The target was human mitochondrial genome maintenance exonuclease 1 (MGME1).

Target sequence: VPQNWFPIFNPERSDKPNASDPSVPLKIPLQRNVIPSVTRVLQQTMTKQQVFLLERWKQRMILELGEDGFKEYTSNVFLQGKRFHEALESILSPQETLKERDENLLKSGYIESVQHILKDVSGVRALESAVQHETLNYIGLLDCVAEYQGKLCVIDWKTSEKPKPFIQSTFDNPLQVVAYMGAMNHDTNYSFQVQCGLIVVAYKDGSPAHPHFMDAELCSQYWTKWLLRLEEYTEKKKNQ

Starting minibinder: SPELAEELVQSIEWLAKEAIELARMGDLWYAAWMARMAVDFAEDLGDPELVRRAAELIVRVARIAGRPELVEEAIRVFEELARRNPDPEIREIAEEAIRRLREL

Folding the sequences together gives this model.
Amino acid sequence: VPQNWFPIFNPERSDKPNASDPSVPLKIPLQRNVIPSVTRVLQQTMTKQQVFLLERWKQRMILELGEDGFKEYTSNVFLQGKRFHEALESILSPQETLKERDENLLKSGYIESVQHILKDVSGVRALESAVQHETLNYIGLLDCVAEYQGKLCVIDWKTSEKPKPFIQSTFDNPLQVVAYMGAMNHDTNYSFQVQCGLIVVAYKDGSPAHPHFMDAELCSQYWTKWLLRLEEYTEKKKNQ
Amino acid sequence: SPELAEELVQSIEWLAKEAIELARMGDLWYAAWMARMAVDFAEDLGDPELVRRAAELIVRVARIAGRPELVEEAIRVFEELARRNPDPEIREIAEEAIRRLREL
């Protein structure tokens, strides 16, 4: 149990957004400051086992592809992920000013992979939007807040090449989602809150994406784990 | 090398411990993913004793979770291992794991 436990839910905030407002999804700009990001906290608090397994995975990839092949692979994965997120933001934006969408941006196996998921997504409230936990002092940039099958979720989009390697999914994806959720629920830029999460794993070959739904109870359990990581990070920085 | 094998054993045991915790939390997707990684890394070293330890841990995870979906996924992992691996000792380990899993 974390020494400084704090609730993920904000009891002073409604969990039902006003459905009568057809407004553009929120996109709060990320401001530079000295407080840590979610991804930095998680990266700096990896266990030695996590680090060892990641390095083992890298060495296997280098053996298979060569050093230059691995560099090209990782560069391509990063670029495809960036384009995937750009395409999703474009698709999910209700703006009628998207009349010159780049057709190449929308042509990818990853976009094909998520089509059946997108049919269940509605009521988009935020896209590529900054969050700050004003009490616990951390920041993040969430991908999407929307309803999935009628439940309001923080949604995180991931790309994966089937069927290998497993390690492309980070060990900490659920912690990332709940950290964003907790920050949003306590961020004055937002007037609503969210208690569910969704991780969507899209595949390069267009195979149906995997939706990993996390209900409020599961998110609460991951939140406790996030608080431990944040506490560990804070303690490390005091001793530096 | 013996140092690499020891550190891999410790990491496989860590993966199994995490899989048990995730299963107890009810996150069967991530529990299965951790379990599959444990087998994949054990196979990477090619040491039948490491594969046996990973298999025993995976059967234990499936038993503790008590969820048919996780048992079915574990069976699929070992079926693939038995199909693809050239070492007859590793194939036998996978087949025994399947038998144990079917008894749950």

Every structure and binding effect described here was a computational prediction, not a measurement.

## Round 1: positions 19 and 20

For binding to the target, swapping the binder's Ala19 to Val and Ile20 to Glu was predicted to be harmful. Both positions lay in helix 1, and neither had a steady target contact before or after, so contacts did not explain the loss. The starting design remained the reference, the best design so far and the basis for the next swaps.

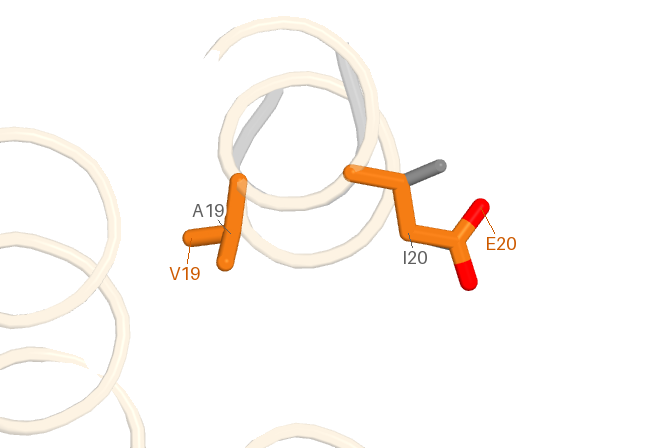
Ala19 to Val and Ile20 to Glu, with old side chains gray and new ones orange; target residues, blue when drawn, are out of range here. These views use one predicted model apiece and draw its polar contacts as dashes; the description keeps to bonds found in a majority of the models.

## Round 2: positions 20 and 23

With Ile20 to Glu and Ala23 to Leu, predicted binding improved, and this design became the reference. Neither helix 1 position engaged the target in either form, while the binder's Leu4 and Ser11 lost their packing against target Phe52. Glu20 had now appeared in both a worse and a better design, suggesting that its partner swap mattered. The larger Leu23 may have filled space within the binder, but it was not tested alone.

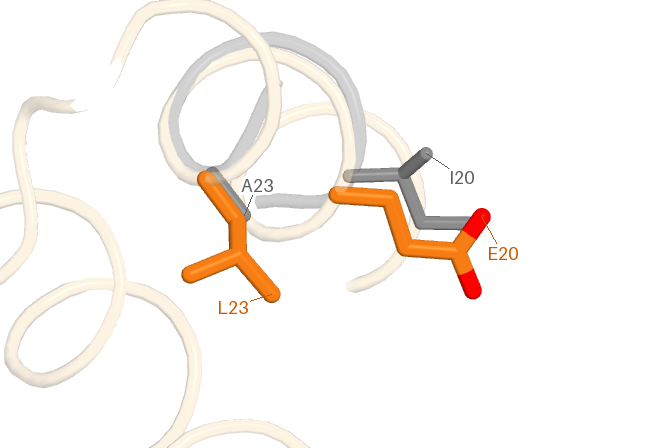
Ile20 to Glu and Ala23 to Leu, with no target residue near enough to draw.

## Round 3: positions 19 and 59

After Ala19 to Val and Val59 to Ala, recognition of the target was expected to continue largely unaltered. One swap added bulk to helix 1 and the other removed it from helix 3, both without steady target contacts. Binder Leu4 regained target Phe52 to no evident benefit, and the reference stood.

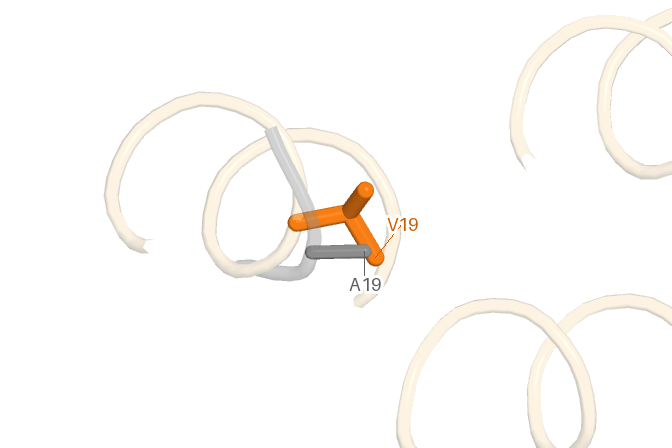
Ala19 to Val, with no target residue in range.

## Round 4: positions 19 and 32

For modelled binding, Ala19 to Val with Ala32 to Val was harmful, and the pair was dropped. Neither site contacted the target before or after. The binder's Leu4 and Ser11 returned to target Phe52, but target Arg60 lost both its salt bridge to binder Asp40 and its packing with binder Phe41. Valine branches close to the backbone and suits a helix less well than alanine, so Val32 may have disturbed helix 2, which carried Asp40 and Phe41.

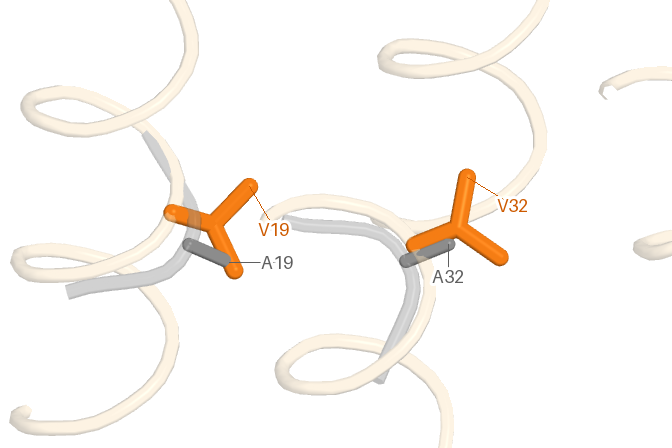
Ala19 to Val and Ala32 to Val, with no target residue close enough to show.

## Round 5: position 19

With Ala19 to Val alone, predicted binding was essentially untouched, and the reference was kept. Like alanine, valine made no lasting target contact. Binder Leu4 gained target Phe52, and binder Phe41 lost target Arg60. This neutral result pointed to Val32, alone or together with Val19, as the liability in round 4.

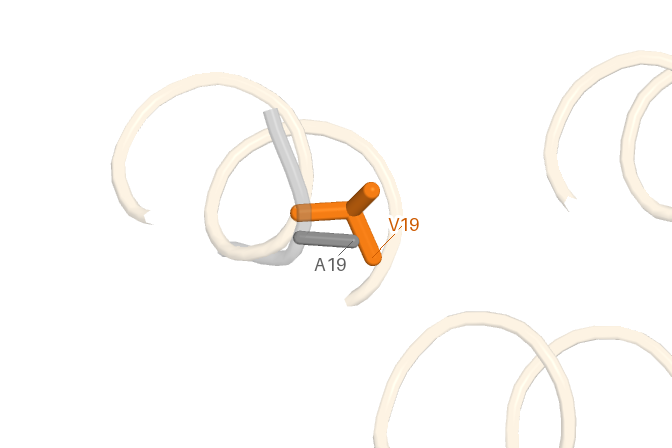
Ala19 to Val, with no target residue near enough to appear.

## Round 6: positions 19, 32 and 74

After Ala19 to Val, Ala32 to Val and Ala74 to Val, recognition was expected to deteriorate, so none was kept. These sites, in helices 1, 2 and 4, stayed out of steady contact with the target. The binder's Leu4 and Ser11 again met target Phe52, while its Tyr30 lost a hydrogen bond to target Asn173. Both designs containing Val32 had thus lost helix 2 contacts, consistent with a preference for the small alanine there.

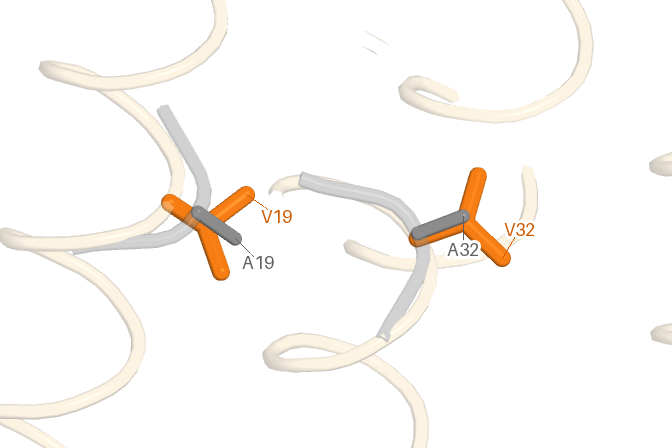
Ala19 to Val and Ala32 to Val, with the target out of drawing range.

## Round 7: positions 19 and 36

For computed binding, Ala19 to Val with Arg36 to Ile was inconsequential, and the reference stayed. Neither position held a target contact, even with a hydrophobic side chain replacing the charged one in helix 2. Binder Leu4 gained target Phe52, and binder Tyr30 again lost its bond to target Asn173. That loss alone therefore seemed unlikely to explain round 6.

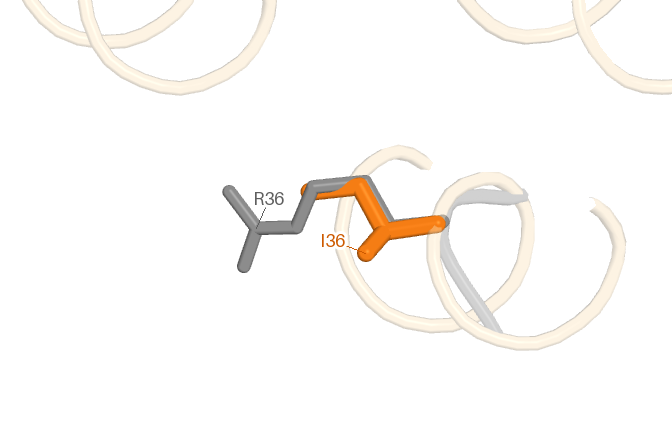
Arg36 to Ile, with no target residue in range.

## Round 8: positions 16, 19, 51 and 77

With Ala16 to Leu, Ala19 to Val, Val51 to Ile and Val77 to Ile, predicted binding improved slightly, and all four entered the reference. None contacted the target steadily before or after, and the bond from binder Tyr30 to target Asn173 disappeared. Each swap enlarged a hydrophobic side chain, perhaps tightening the packing of helices 1, 3 and 4, although no single swap could be credited.

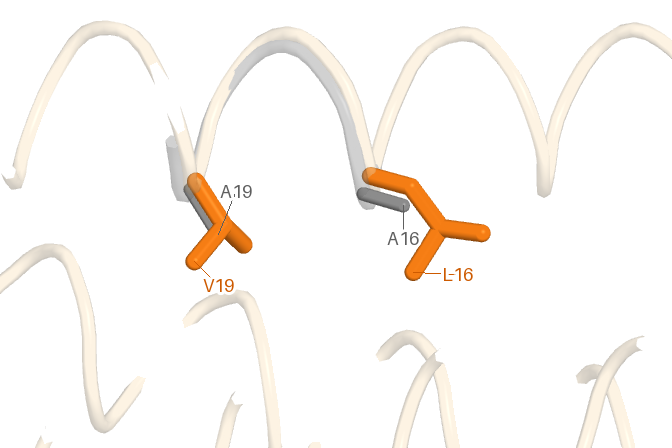
Ala16 to Leu and Ala19 to Val, with no target residue close enough to draw.

## Round 9: positions 7, 14 and 41

After Glu7 to Val, Trp14 to Ile and Phe41 to Leu, recognition was expected to deteriorate sharply, and the design was discarded. In helix 1, Val7 kept the glutamate's contact with target Phe52 and added Arg56. Trp14 had spanned target Gln49, Gln50, Leu53 and Phe171; the smaller isoleucine picked up Phe52 but let go of Gln50 and Phe171. In helix 2, Phe41 had rested against target Leu53, Arg56 and Arg60, whereas leucine only grazed the arginines.

Other binder residues shifted too. Gln10 reached target Phe52, and Glu18 and Tyr30 reached target Phe171, but Leu8 left target Phe52 and Ser11 left target Gln49 and Leu53. Broad aromatic rings can cover both hydrophobic groups and the long side chains of glutamine and arginine. Their removal was a plausible cause of the decline, though the three swaps were not separated.

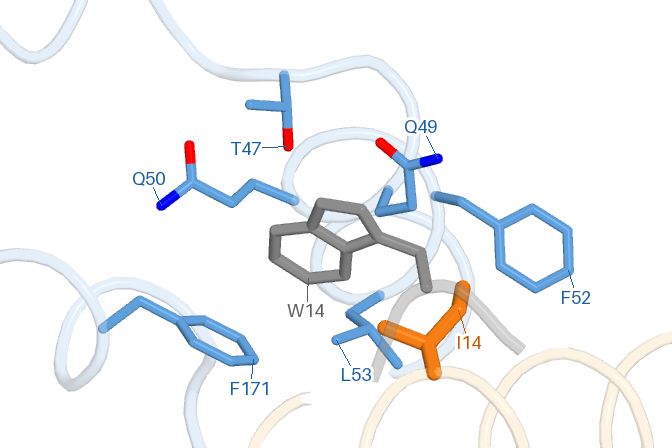
Trp14 to Ile, with target Thr47, Gln49, Gln50, Phe52, Leu53 and Phe171.

## Round 10: positions 16, 54 and 77

For predicted binding, the combination of Leu16 to Ala, Ala54 to Val and Ile77 to Val was slightly harmful, and the reference held. Neither old nor new residues engaged the target. Reversing half of round 8 might have loosened the fold, or valine might have fitted poorly in helix 3; the contacts could not distinguish these ideas.

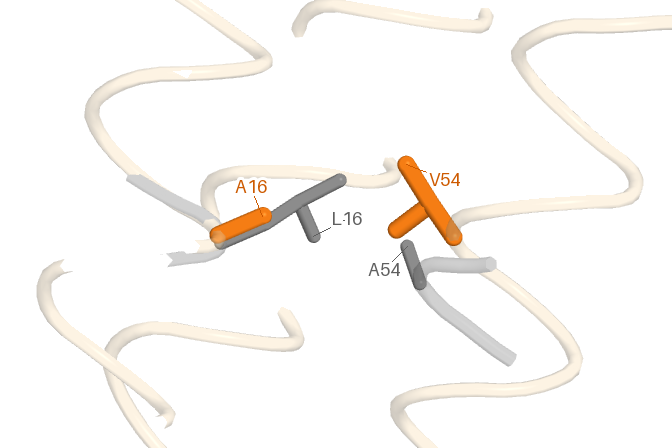
Leu16 to Ala and Ala54 to Val, with no target residue in range.

## Round 11: positions 12, 37 and 69

With Ile12 to Val, Met37 to Leu and Glu69 to Asp, modelled binding stayed about the same, and the swaps were not kept. Of these sites, only position 37 in helix 2 touched the target. Methionine had contacted target Phe166, Ile167 and Phe171, and leucine retained the latter two, while binder Leu15 gained target Phe171. This hydrophobic patch appeared to accept either nonpolar side chain.

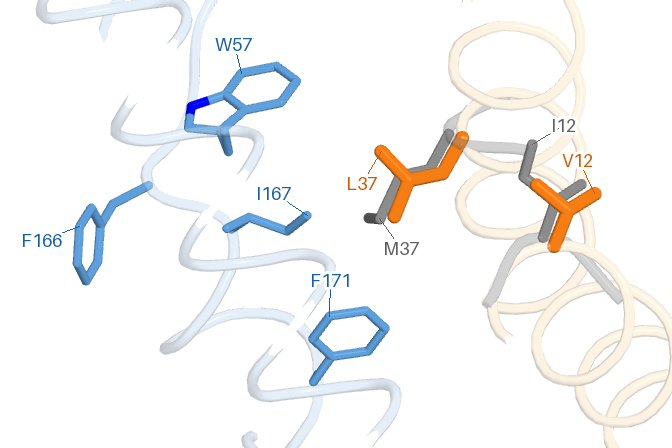
Met37 to Leu and Ile12 to Val, with target Trp57, Phe166, Ile167 and Phe171.

## Round 12: position 54

After Ala54 to Val alone, recognition was expected to deteriorate slightly, leaving the reference in place. Neither residue had a steady target contact. Elsewhere, binder Leu15 gained target Phe171, and the binder's Trp33 and Arg36 formed hydrogen bonds to the backbone of target Lys164 and Pro163, respectively. These gains did not explain a decline. Valine may have strained helix 3, which could also have contributed in round 10.

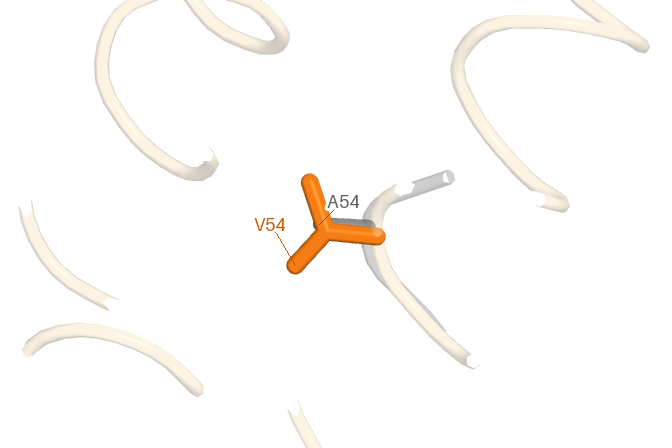
Ala54 to Val, with no target residue near enough to show.

## Round 13: positions 12, 45, 58 and 70

For computed binding, the set of Ile12 to Val, Leu45 to Thr, Ile58 to Leu and Leu70 to Phe was slightly beneficial, giving a new reference. The sites, one in each helix, had no steady target contacts before or after. The helices may have settled together better, but the contacts offered no explanation, and the gain belonged to the group.

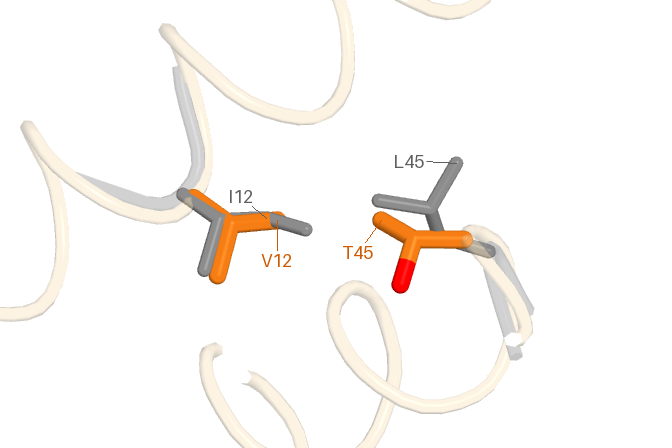
Ile12 to Val and Leu45 to Thr, with the target out of drawing range.

## Round 14: positions 6, 54 and 77

With Glu6 to Lys, Ala54 to Val and Ile77 to Val, predicted binding was about unchanged, and the reference remained. None of these sites engaged the target in either form. Binder Trp33 gained a hydrogen bond to the backbone of target Pro165 and packing with Ile167, and binder Met37 reached target Phe166. Binder Trp29, however, lost its hydrogen bond and packing with target His210. These changes may have offset each other, and Val54's earlier small cost was not evident in this setting.

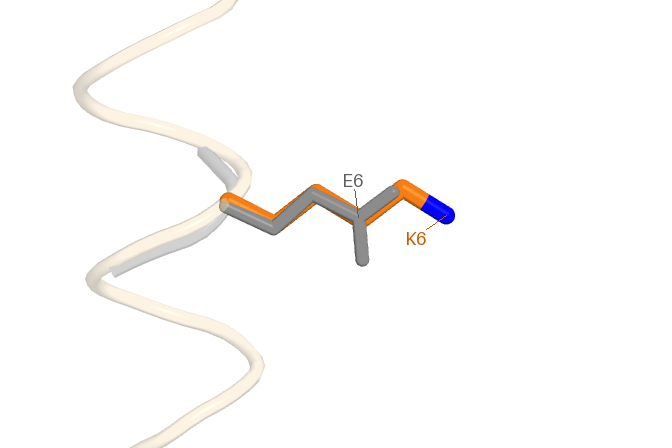
Glu6 to Lys, with no target residue close enough to draw.

## What the predictions favored

The best design came from round 13 and carried the swaps of rounds 2, 8 and 13. Its predicted binding was far better than that of the start.

Final sequence: SPELAEELVQSVEWLLKEVEELLRMGDLWYAAWMARMAVDFAEDTGDPELIRRAAELLVRVARIAGRPEFVEEAIRIFEELARRNPDPEIREIAEEAIRRLREL

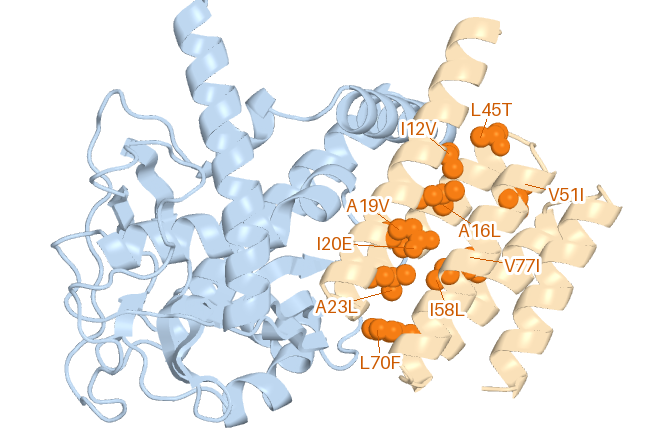
The final complex, with the target pale blue, the binder pale orange and side chains that differ from the start as orange spheres.

The predictions favored a hydrophobic, aromatic center on helices 1 and 2. Binder Trp14 and Leu15 covered target Leu53 and Phe171, and binder Phe41 lay against target Leu53, Arg56, Arg60 and Ile167. Binder Met34 and Met37 also met target Phe171, with leucine apparently tolerated at 37. Binder Leu22 and Met25 covered target Tyr222, while the binder's aromatic Trp29, Tyr30 and Trp33 lined the surface around target Thr170, Pro174, Val201 and His210.

Acidic binder residues complemented the target's basic and polar groups: Glu21 paired with target Lys225, Asp40 with target Arg60, and Asp44 with target Arg56 and Arg60, while Asp27 hydrogen-bonded to target His212 and Tyr222. Most interface positions were never swapped, so their importance was inferred from the models.

Every retained swap lay outside the steady contacts, suggesting gains through the supporting fold. The predictions disfavored replacing Glu7, Trp14 and Phe41 together with smaller aliphatic residues, valine at 32 alongside Val19, and, mildly and not in every setting, valine at 54. They favored preserving the aromatic and acidic binding face while adjusting the helices that held it.